# Designing a minibinder against a Vogesella DUF4258 protein

The target was a DUF4258 domain-containing protein from Vogesella sp. EB, and the sequence used may cover just one domain of it.

Target sequence: MIISSPHALANHPLVPHAWQRMQQRGIPPELVEQVLRYGRVIYARGLQFRVIGRKEVDFFASRGINLRAAEGVHVLVQADGSVLTTYRNHNLRAIRPCKRKHAMHH

Its binding site combined hydrophobic side chains on strands with arginine-rich helices and loops. The starting design was a 68-residue helical minibinder.

Starting sequence: SERERRFFRLYVRWAELVNAGQMKSPEATSLFEQMDDIDGDGELFLMALRDARRFGVGDRFYREMNAQ

Predicted starting complex, target first:
């Protein structure tokens, strides 16, 4: 009943913990599928962080695909393709890349 | 905070297991689940990946993202 989509997560099965957290965090499987399909991918420590931000929402909206409900949803995928967890965090500025910094004497 | 300290201790051990190729081991799985229970919106986990000084485990995440 909860997750029955024939194509949902076929290539990215959820481990039991991820199913529990998806339900507890109010993230429908449709949003997880959108993130897996349309999200940007960030690699770290052997994990894929797939996330839909405002950029993805705006880009796909111009193509007739509405991702607004998935904005801020993160899906963590491990190397074997399975999903470890999902969560929502719209504060993507907390994930600012640490670019190479050169001290400039101002 | 005590919540951040509990998360940090789990993260350090989890990261060590990941670096040793043991991400799927029962211990690493349990550690990750405990971390995820503490950190419901992923903010601490992402901070740990970004800021090695805070958690005492070097993290190359930013360098990889910035193509360094």
């Amino acid at each position: 009943m909860i997750i029955s989509s024939p194509h949902a997560l076929a290539n990215h099965p959820l481990v039991p913990h991820a199913w529990q957290r998806m339900q507890q965090r109010g993230i429908p499987p449709e949003l997880v599928e959108q993130v897996l399909r349309y999200g940007r991918v960030i690699y770290a420590r052997g994990l894929q962080f797939r996330v839909i931000g405002r950029k993805e929402v705006d880009f796909f909206a111009s193509r007739g695909i509405n991702l607004r409900a998935a904005e801020g949803v993160h899906v963590l995928v491990q190397a074997d393709g399975s999903v470890l967890t999902t969560y929502r965090n719209h504060n993507l500025r907390a994930i600012r890349p640490c670019k190479r910094k050169h001290a400039m004497h101002h | 905070s005590e919540r951040e300290r509990r998360f940090f201790r789990l993260y350090v051990r989890w990261a060590e297991l990941v670096n040793a190729g043991q991400m799927k081991s029962p211990e690493a799985t349990s550690l990750f689940e405990q971390m995820d229970d503490i950190d419901g919106d992923g903010e601490l986990f992402l901070m740990a990946l970004r800021d090695a000084r805070r958690f005492g485990v070097g993290d190359r995440f930013y360098r990889e993202m910035n193509a360094q």

All structures and outcomes below were computed from models of the interface, and none was measured. Each mutant was built on the incumbent, the best design up to that point, and compared with it.

## Helix 2 and the loops

The first mutant combined D36M, A52P and R53K. The binder's Asp36, in helix 2, had hydrogen-bonded to the target's His17 and Thr85 and formed a salt bridge with Arg25, while loop residues Ala52 and Arg53 had no stable contacts. Once these edits were made, the predicted interaction was undermined. The binder could not be placed reliably, probably because methionine cannot supply a carboxylate's polar bonds.

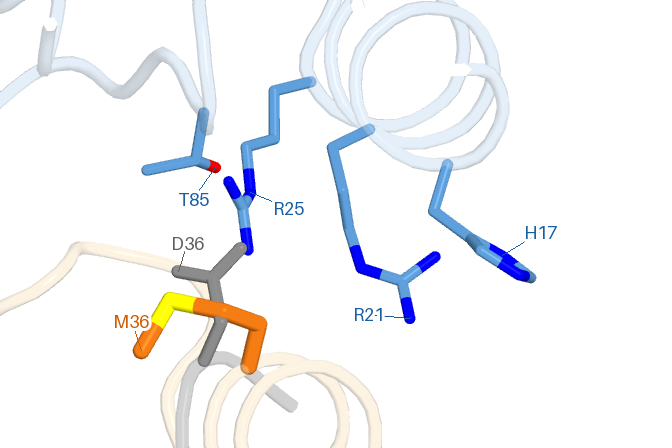
D36M beside the target's His17, Arg21, Arg25 and Thr85, with the old side chain gray, the new one orange and target residues blue. In every panel, a dashed line is a polar contact in that particular model; the description keeps to bonds found in a majority of the models.

Next came G40E, M47R and A52P. Of the old residues, only Gly40, in the loop after helix 2, had held the target, through a backbone hydrogen bond to Arg25. After these edits, the binder was predicted to bind tighter, and it became the incumbent. Glu40 kept that bond, Arg47 found no steady partner and Pro52 grazed the target's Arg45. The binder also moved, giving its Asp36 a salt bridge to the target's Arg21. Extra negative charge may have suited these arginines, though no edit was isolated.

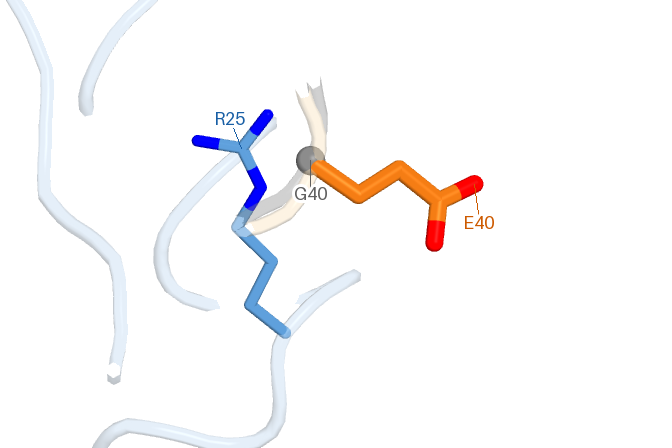
G40E near the target's Arg25.

E33S, D36M and D41N removed Glu33, which lay against the target's His17, along with Asp36 and Asp41, whose backbone bonded to the target's Asn89. This binder was predicted to be a much weaker hit than the incumbent. Its placement was uncertain, perhaps because three acids had been taken from a surface facing a basic site.

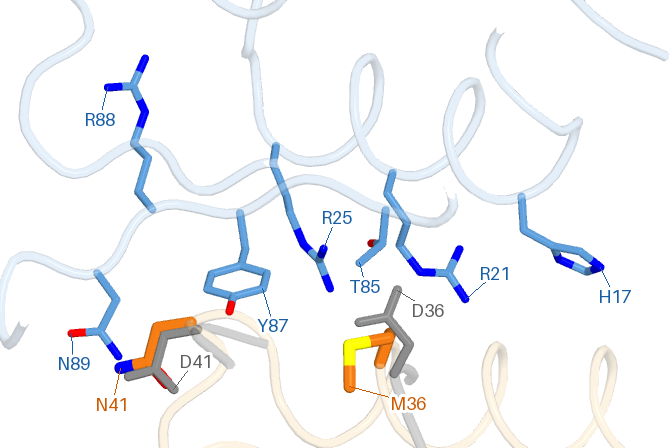
D36M and D41N with the target's His17, Arg21, Arg25, Thr85 and Asn89.

K24D, D36M and F45V changed Asp36 together with Lys24, a loop residue salt-bridged to the target's Asp80, and Phe45, which rested on the target's Leu47, Phe49 and Leu76 from helix 3. With these edits, the modelled interaction was severely undermined. No dependable arrangement emerged, and lost charge pairing and lost bulk could both have contributed.

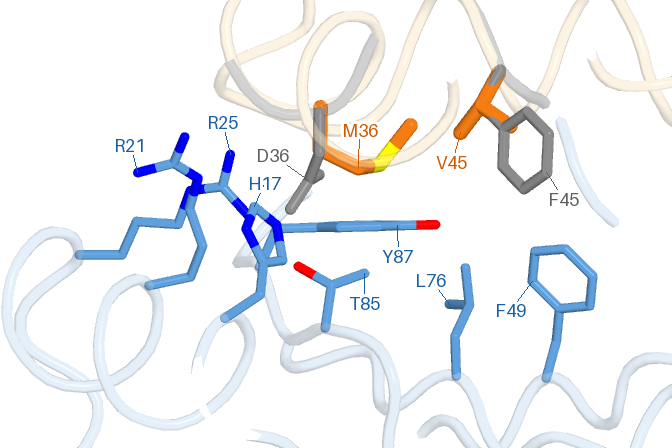
D36M and F45V laid onto the earlier design's pose, with the target's His17, Arg25, Phe49 and Leu76.

D36Q, L46V and L49F altered Asp36 and two helix 3 leucines. Leu46 had touched the target's Phe49, Ala94 and Ile95, and Leu49 its Ala44, Arg45 and Phe49. Afterwards the binder was expected to bind more loosely, again without a trustworthy position. Glutamine can hydrogen-bond, but being longer and neutral it may have been a poor substitute for aspartate.

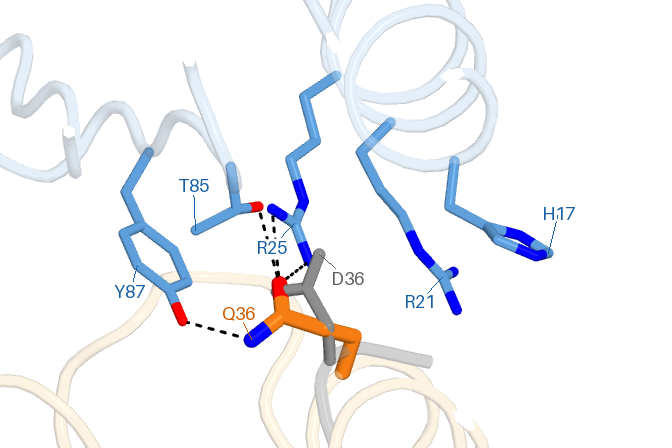
D36Q among the target's His17, Arg21, Arg25 and Thr85.

## Helices 2 and 3 against the strands

F45V, L46M and R50E all lay in helix 3. Phe45 and Leu46 had shared the target's Phe49, while Arg50 had hydrogen-bonded to the backbone of the target's Ala94 and Arg96. The mutant was a weaker predicted hit than the incumbent. Val45 retained only the target's Phe49, Met46 traded Ala94 for His74, and Glu50 merely brushed its old partners. Glutamate cannot donate hydrogen bonds as arginine does, which may explain part of the loss.

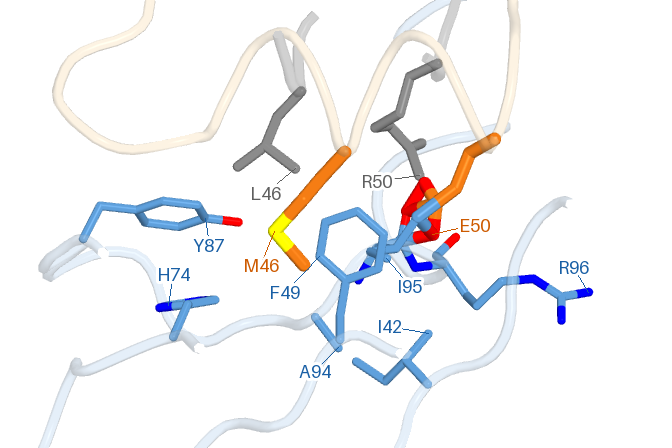
L46M and R50E with the target's Phe49, His74, Ala94, Ile95 and Arg96.

E33Q and F45I replaced the glutamate against the target's His17 and the ring against its Leu47, Phe49 and Leu76. Once both were made, the computed interaction was undermined. Gln33 stayed on His17, but Ile45 reached only Phe49, although the binder's Leu49 picked up the target's Leu47. Either the missing charge or reduced coverage in this pose could have been responsible.

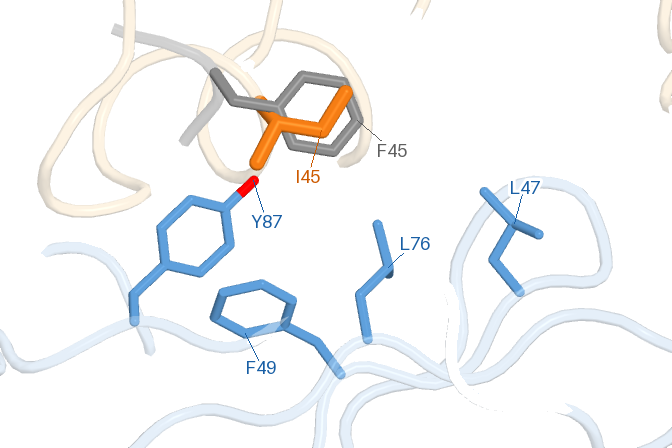
F45I facing the target's Leu47, Phe49 and Leu76.

F32L and D41N changed Phe32, in helix 2 against the target's Leu84 and Thr85, and Asp41, backbone-bonded to its Asn89. After these edits, the binder was predicted to bind far tighter and took over as the incumbent. Leu32 contacted the target's Leu47 and Leu84, and Asn41 kept the bond while settling against Asn89. The binder repositioned, bringing helix 4's Phe61 onto the target's Ile42, Ala44 and Phe49 but giving up links to Arg45 and Asp80. The smaller leucine may have allowed closer seating, though the two edits were not separated.

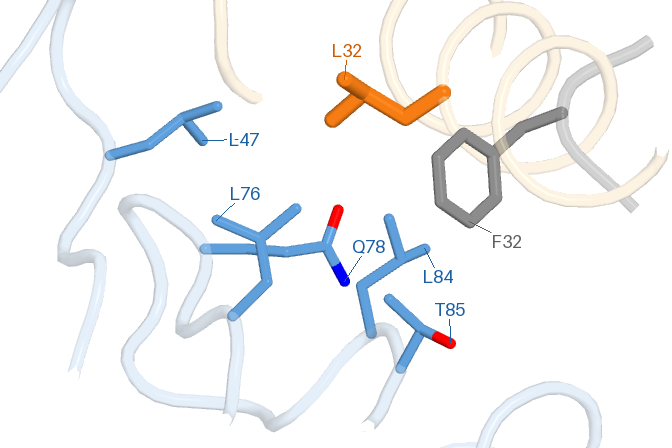
F32L beside the target's Leu47, Leu76, Leu84 and Thr85.

E43F, L46F and R53M followed. Glu43, in helix 3, had rested on the target's Ile95, Leu46 had skimmed Leu92 and Ile95, and Arg53 had been free. This was a much weaker hit than the incumbent in the predictions. Phe43 met the target's Ala94, and Phe46 its Phe49, His74, Ala94 and Ile95. However, the binder's Glu64 lost the target's Arg40 and Ile42, suggesting that the added rings levered helix 4 away.

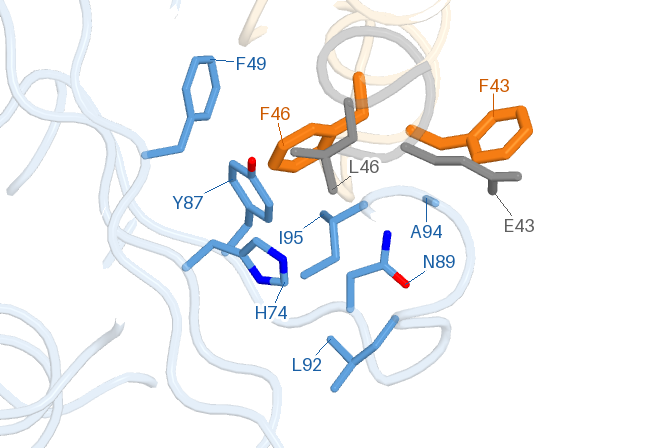
L46F and E43F with the target's Phe49, His74, Ala94 and Ile95.

## Helix 3 and its flanking loops

D36A, E40H and R47Q replaced Asp36, still bonded to the target's His17, Arg21, Arg25 and Thr85; Glu40, lightly touching Arg25 and Tyr87; and Arg47, now against Ile95. Once they were made, the predicted interaction was badly undermined. Ala36 only leaned on the target's Leu84 and Thr85, His40 remained peripheral and Gln47 lost contact. The vanished polar network was a likely cause.

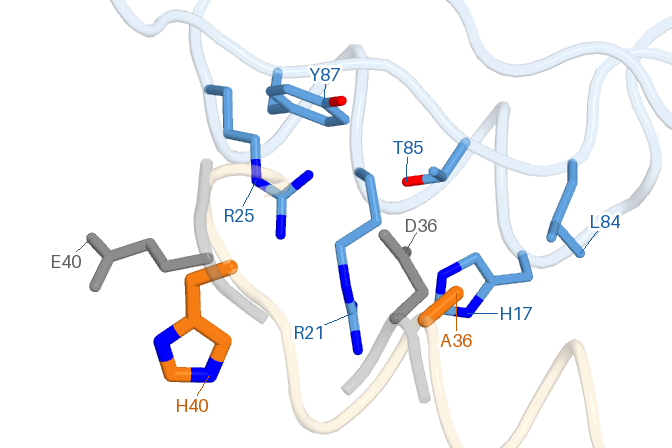
D36A and E40H with the target's His17, Arg21, Arg25, Thr85 and Tyr87.

E43D, R47F and G56A changed two residues lying on the target's Ile95 and a loop glycine that grazed its Arg45. After these edits, the binder was expected to bind much more loosely. Asp43 hydrogen-bonded to the target's Asn89, but Phe47 and Ala56 had no lasting partners. The new bond apparently did not repay the lost cover over Ile95.

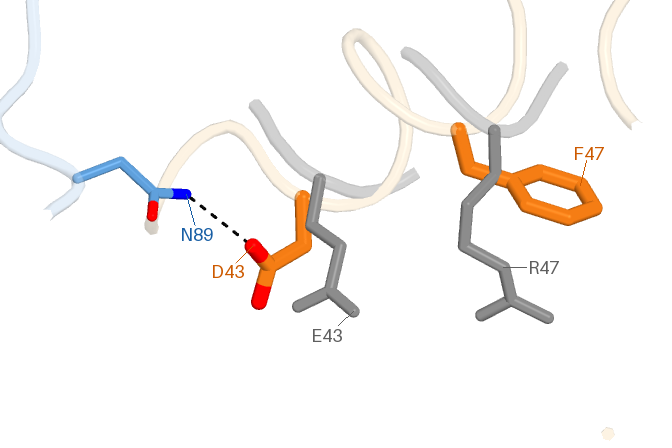
E43D and R47F with the target's Asn89, the old binder laid onto the new pose.

D39W and L49F enlarged Asp39, a loop residue just reaching the target's Arg25, and Leu49, seated on its Ala44 and Phe49. The resulting binder was computed to be a far weaker hit. Trp39 stayed marginal, while the new ring at 49 met the target's Leu47 and Phe49, both of which the binder's Phe45 lost. The neighboring rings may have competed for space.

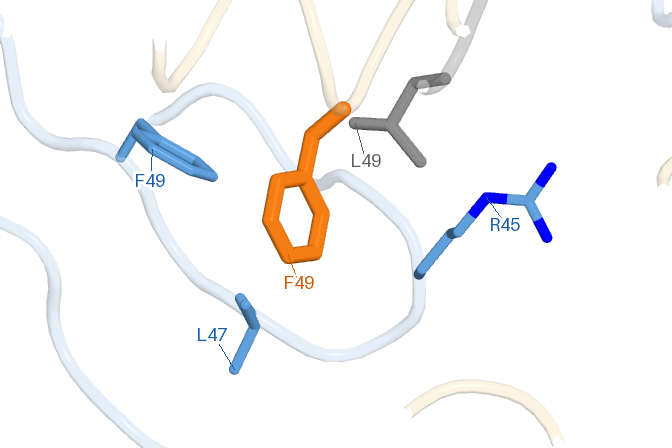
L49F with the target's Arg45, Leu47 and Phe49, the old binder laid onto the new pose.

L46M and L49P edited the leucines near the target's Ile95 and Phe49, respectively. With both in place, the modelled interaction was greatly undermined. Met46 lay on the target's Ala94 and Ile95 and Pro49 made a backbone bond to Arg45, but the binder's Phe61 left its hydrophobic patch. Proline may have distorted helix 3 and displaced what followed.

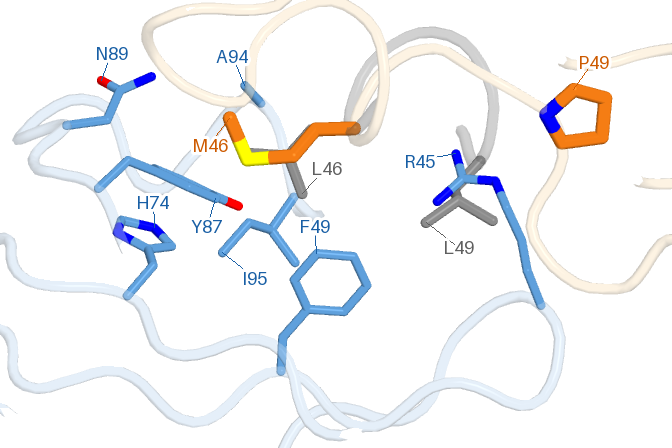
L46M and L49P with the target's Arg45, Phe49, Ala94 and Ile95.

## Helix 4 and the polar contacts

E33H, R53M and Q68I replaced Glu33 on the target's His17, the unengaged Arg53 and the terminal Gln68, hydrogen-bonded to the target's Arg93. After these edits, the binder was predicted to bind far more loosely. His33 kept His17, but Met53 and Ile68 held nothing, and the binder's Glu64 and Met65 lost their backbone bonds to the target's Arg40. Releasing the tail may have loosened helix 4.

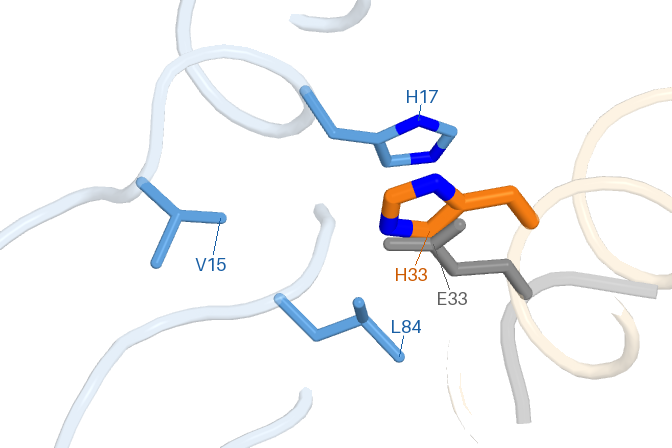
E33H near the target's Val15, His17 and Leu84.

D36S and N41K changed the aspartate in the His17 and Arg25 cluster and the asparagine on the target's Asn89. This mutant was a much weaker predicted hit, with no reliable docking position. Serine cannot form salt bridges, and lysine probably added unwelcome charge near the target's arginines.

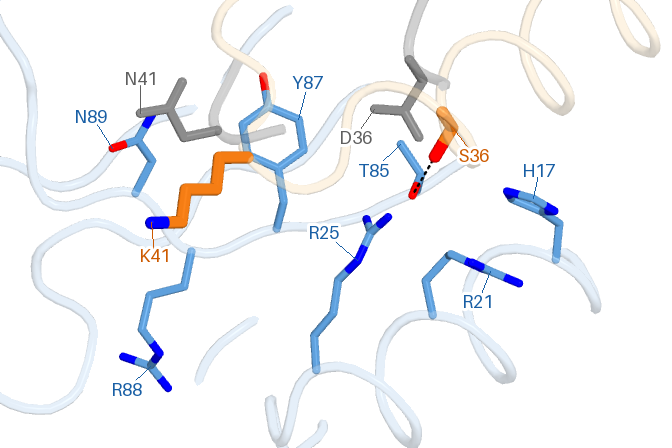
D36S and N41K with the target's His17, Arg21, Arg25, Arg88 and Asn89.

D36M, R50K and M65Q altered Asp36, Arg50 on the target's Pro97, and Met65, which nestled among its Ile42, Phe49, Val51, His74 and Leu92. Once they were made, the predicted interaction was sharply undermined. Met36 touched the target's Arg21, Leu76, Leu84 and Thr85 without polar bonds, Lys50 moved to Ala94, and Gln65 kept only glancing contacts. Both the polar and the hydrophobic site seem to have received unsuitable chemistry.

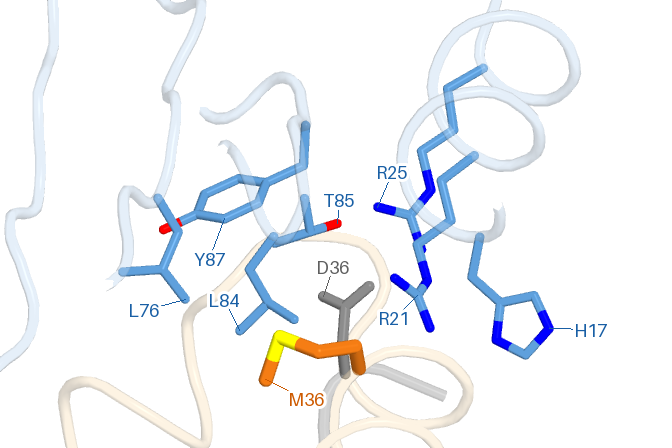
D36M among the target's His17, Arg21, Arg25, Leu76, Leu84 and Thr85.

N41E and R50M replaced the residues against the target's Asn89 and Pro97. After these edits, the binder was computed to bind much more loosely. Glu41 kept only the backbone bond, Met50 disengaged, and helix 4 lost its bonds to the target's Arg40. Position 41 may have preferred a neutral amide, though the contacts did not explain the distant losses.

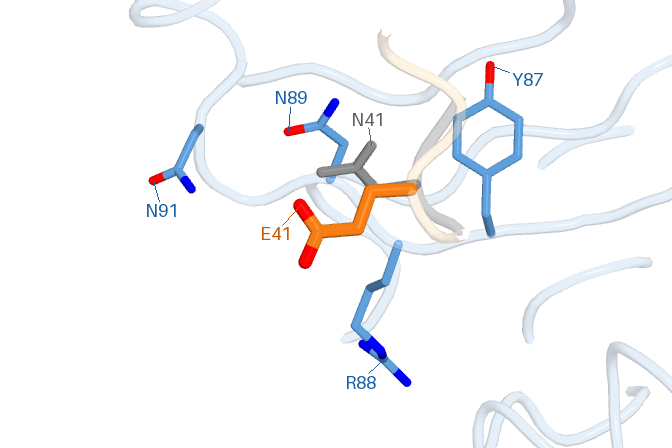
N41E beside the target's Tyr87, Arg88, Asn89 and Asn91.

E33L and E64I removed the glutamate on the target's His17 and the one that touched its Ile42 and made a backbone bond to Arg40. This binder was expected to be a far weaker hit. Leu33 kept His17 and added the target's Leu84, but Ile64 was unengaged and the binder's Phe61 lost the target's Ile42 and Phe49. Acidic residues may have better suited these basic surroundings.

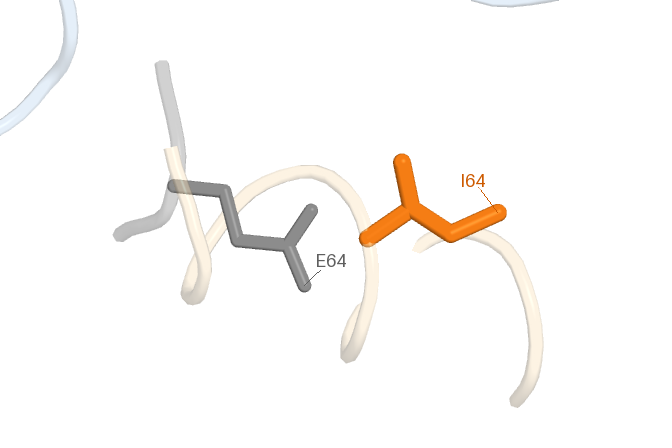
E64I, with the old binder laid onto the new pose and no target residue near enough to draw.

V12A, F45V and Y62L shrank three residues. Val12, in helix 1, had no steady contact, Phe45 lay on the target's Leu47, Phe49 and Leu76, and Tyr62, in helix 4, hydrogen-bonded to the backbone of its Leu92 and Arg93. Once these edits were made, the predicted interaction was strengthened, and the mutant became the incumbent. Ala12 stayed clear of the target, Val45 kept Phe49, Leu62 settled on Ile95, and the binder's Leu49 and Val57 gained the target's Arg45. Less bulk may have improved the fit, but F45V had also appeared in losing mutants, so its own contribution remained unresolved.

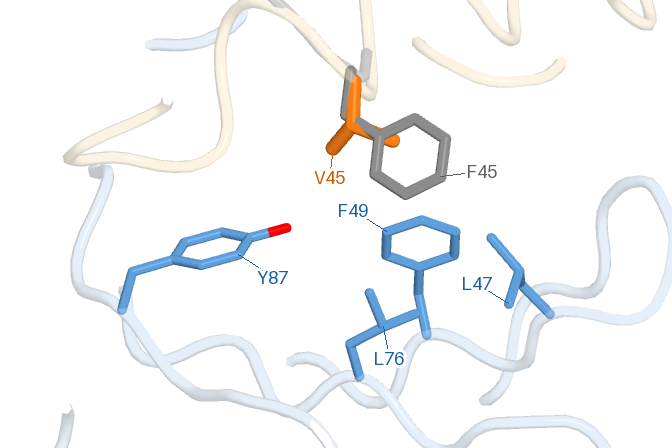
F45V facing the target's Leu47, Phe49, Leu76 and Tyr87.

## What the target wants from a binder

That mutant was the best design overall, carrying V12A, F32L, G40E, D41N, F45V, M47R, A52P and Y62L. Its interface was modelled with confidence, and it was predicted to bind far better than the start.

Final sequence: SERERRFFRLYARWAELVNAGQMKSPEATSLLEQMDDIDENGELVLRALRDPRRFGVGDRFLREMNAQ

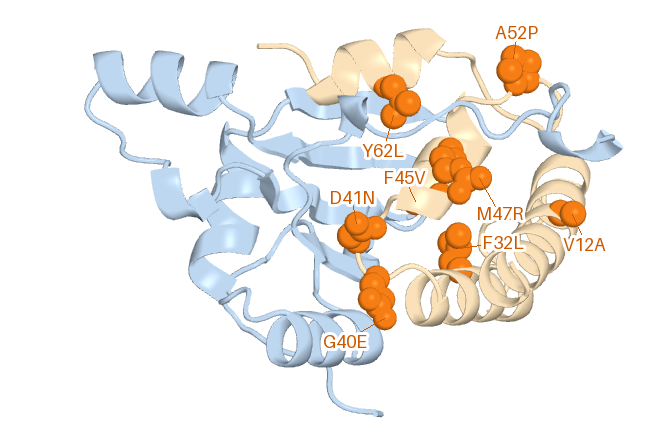
The final complex, with the target pale blue, the binder pale orange and side chains that differ from the start as orange spheres.

The predictions favored an aspartate at binder position 36, facing the target's His17, Arg25 and Thr85. Every mutant replacing it lost, although each carried other edits. They also favored keeping the binder's Glu33, Glu40 and Glu64 near basic target residues, with a neutral Asn41 against the target's Asn89.

Over the target's Leu47, Phe49 and Leu84, the models favored modest aliphatic side chains at binder positions 32, 46 and 49, with either phenylalanine or valine workable at 45. The binder's Phe61 and Met65 covered the patch around the target's Ile42 and Phe49, while its Glu43, Arg47 and Leu62 covered Ile95 and its Arg50 met Pro97.

The predictions argued against new aromatic bulk or proline within helix 3, and against a polar residue at 65. Extra local contacts repeatedly failed to pay off when helix 4 lost its hold on the target.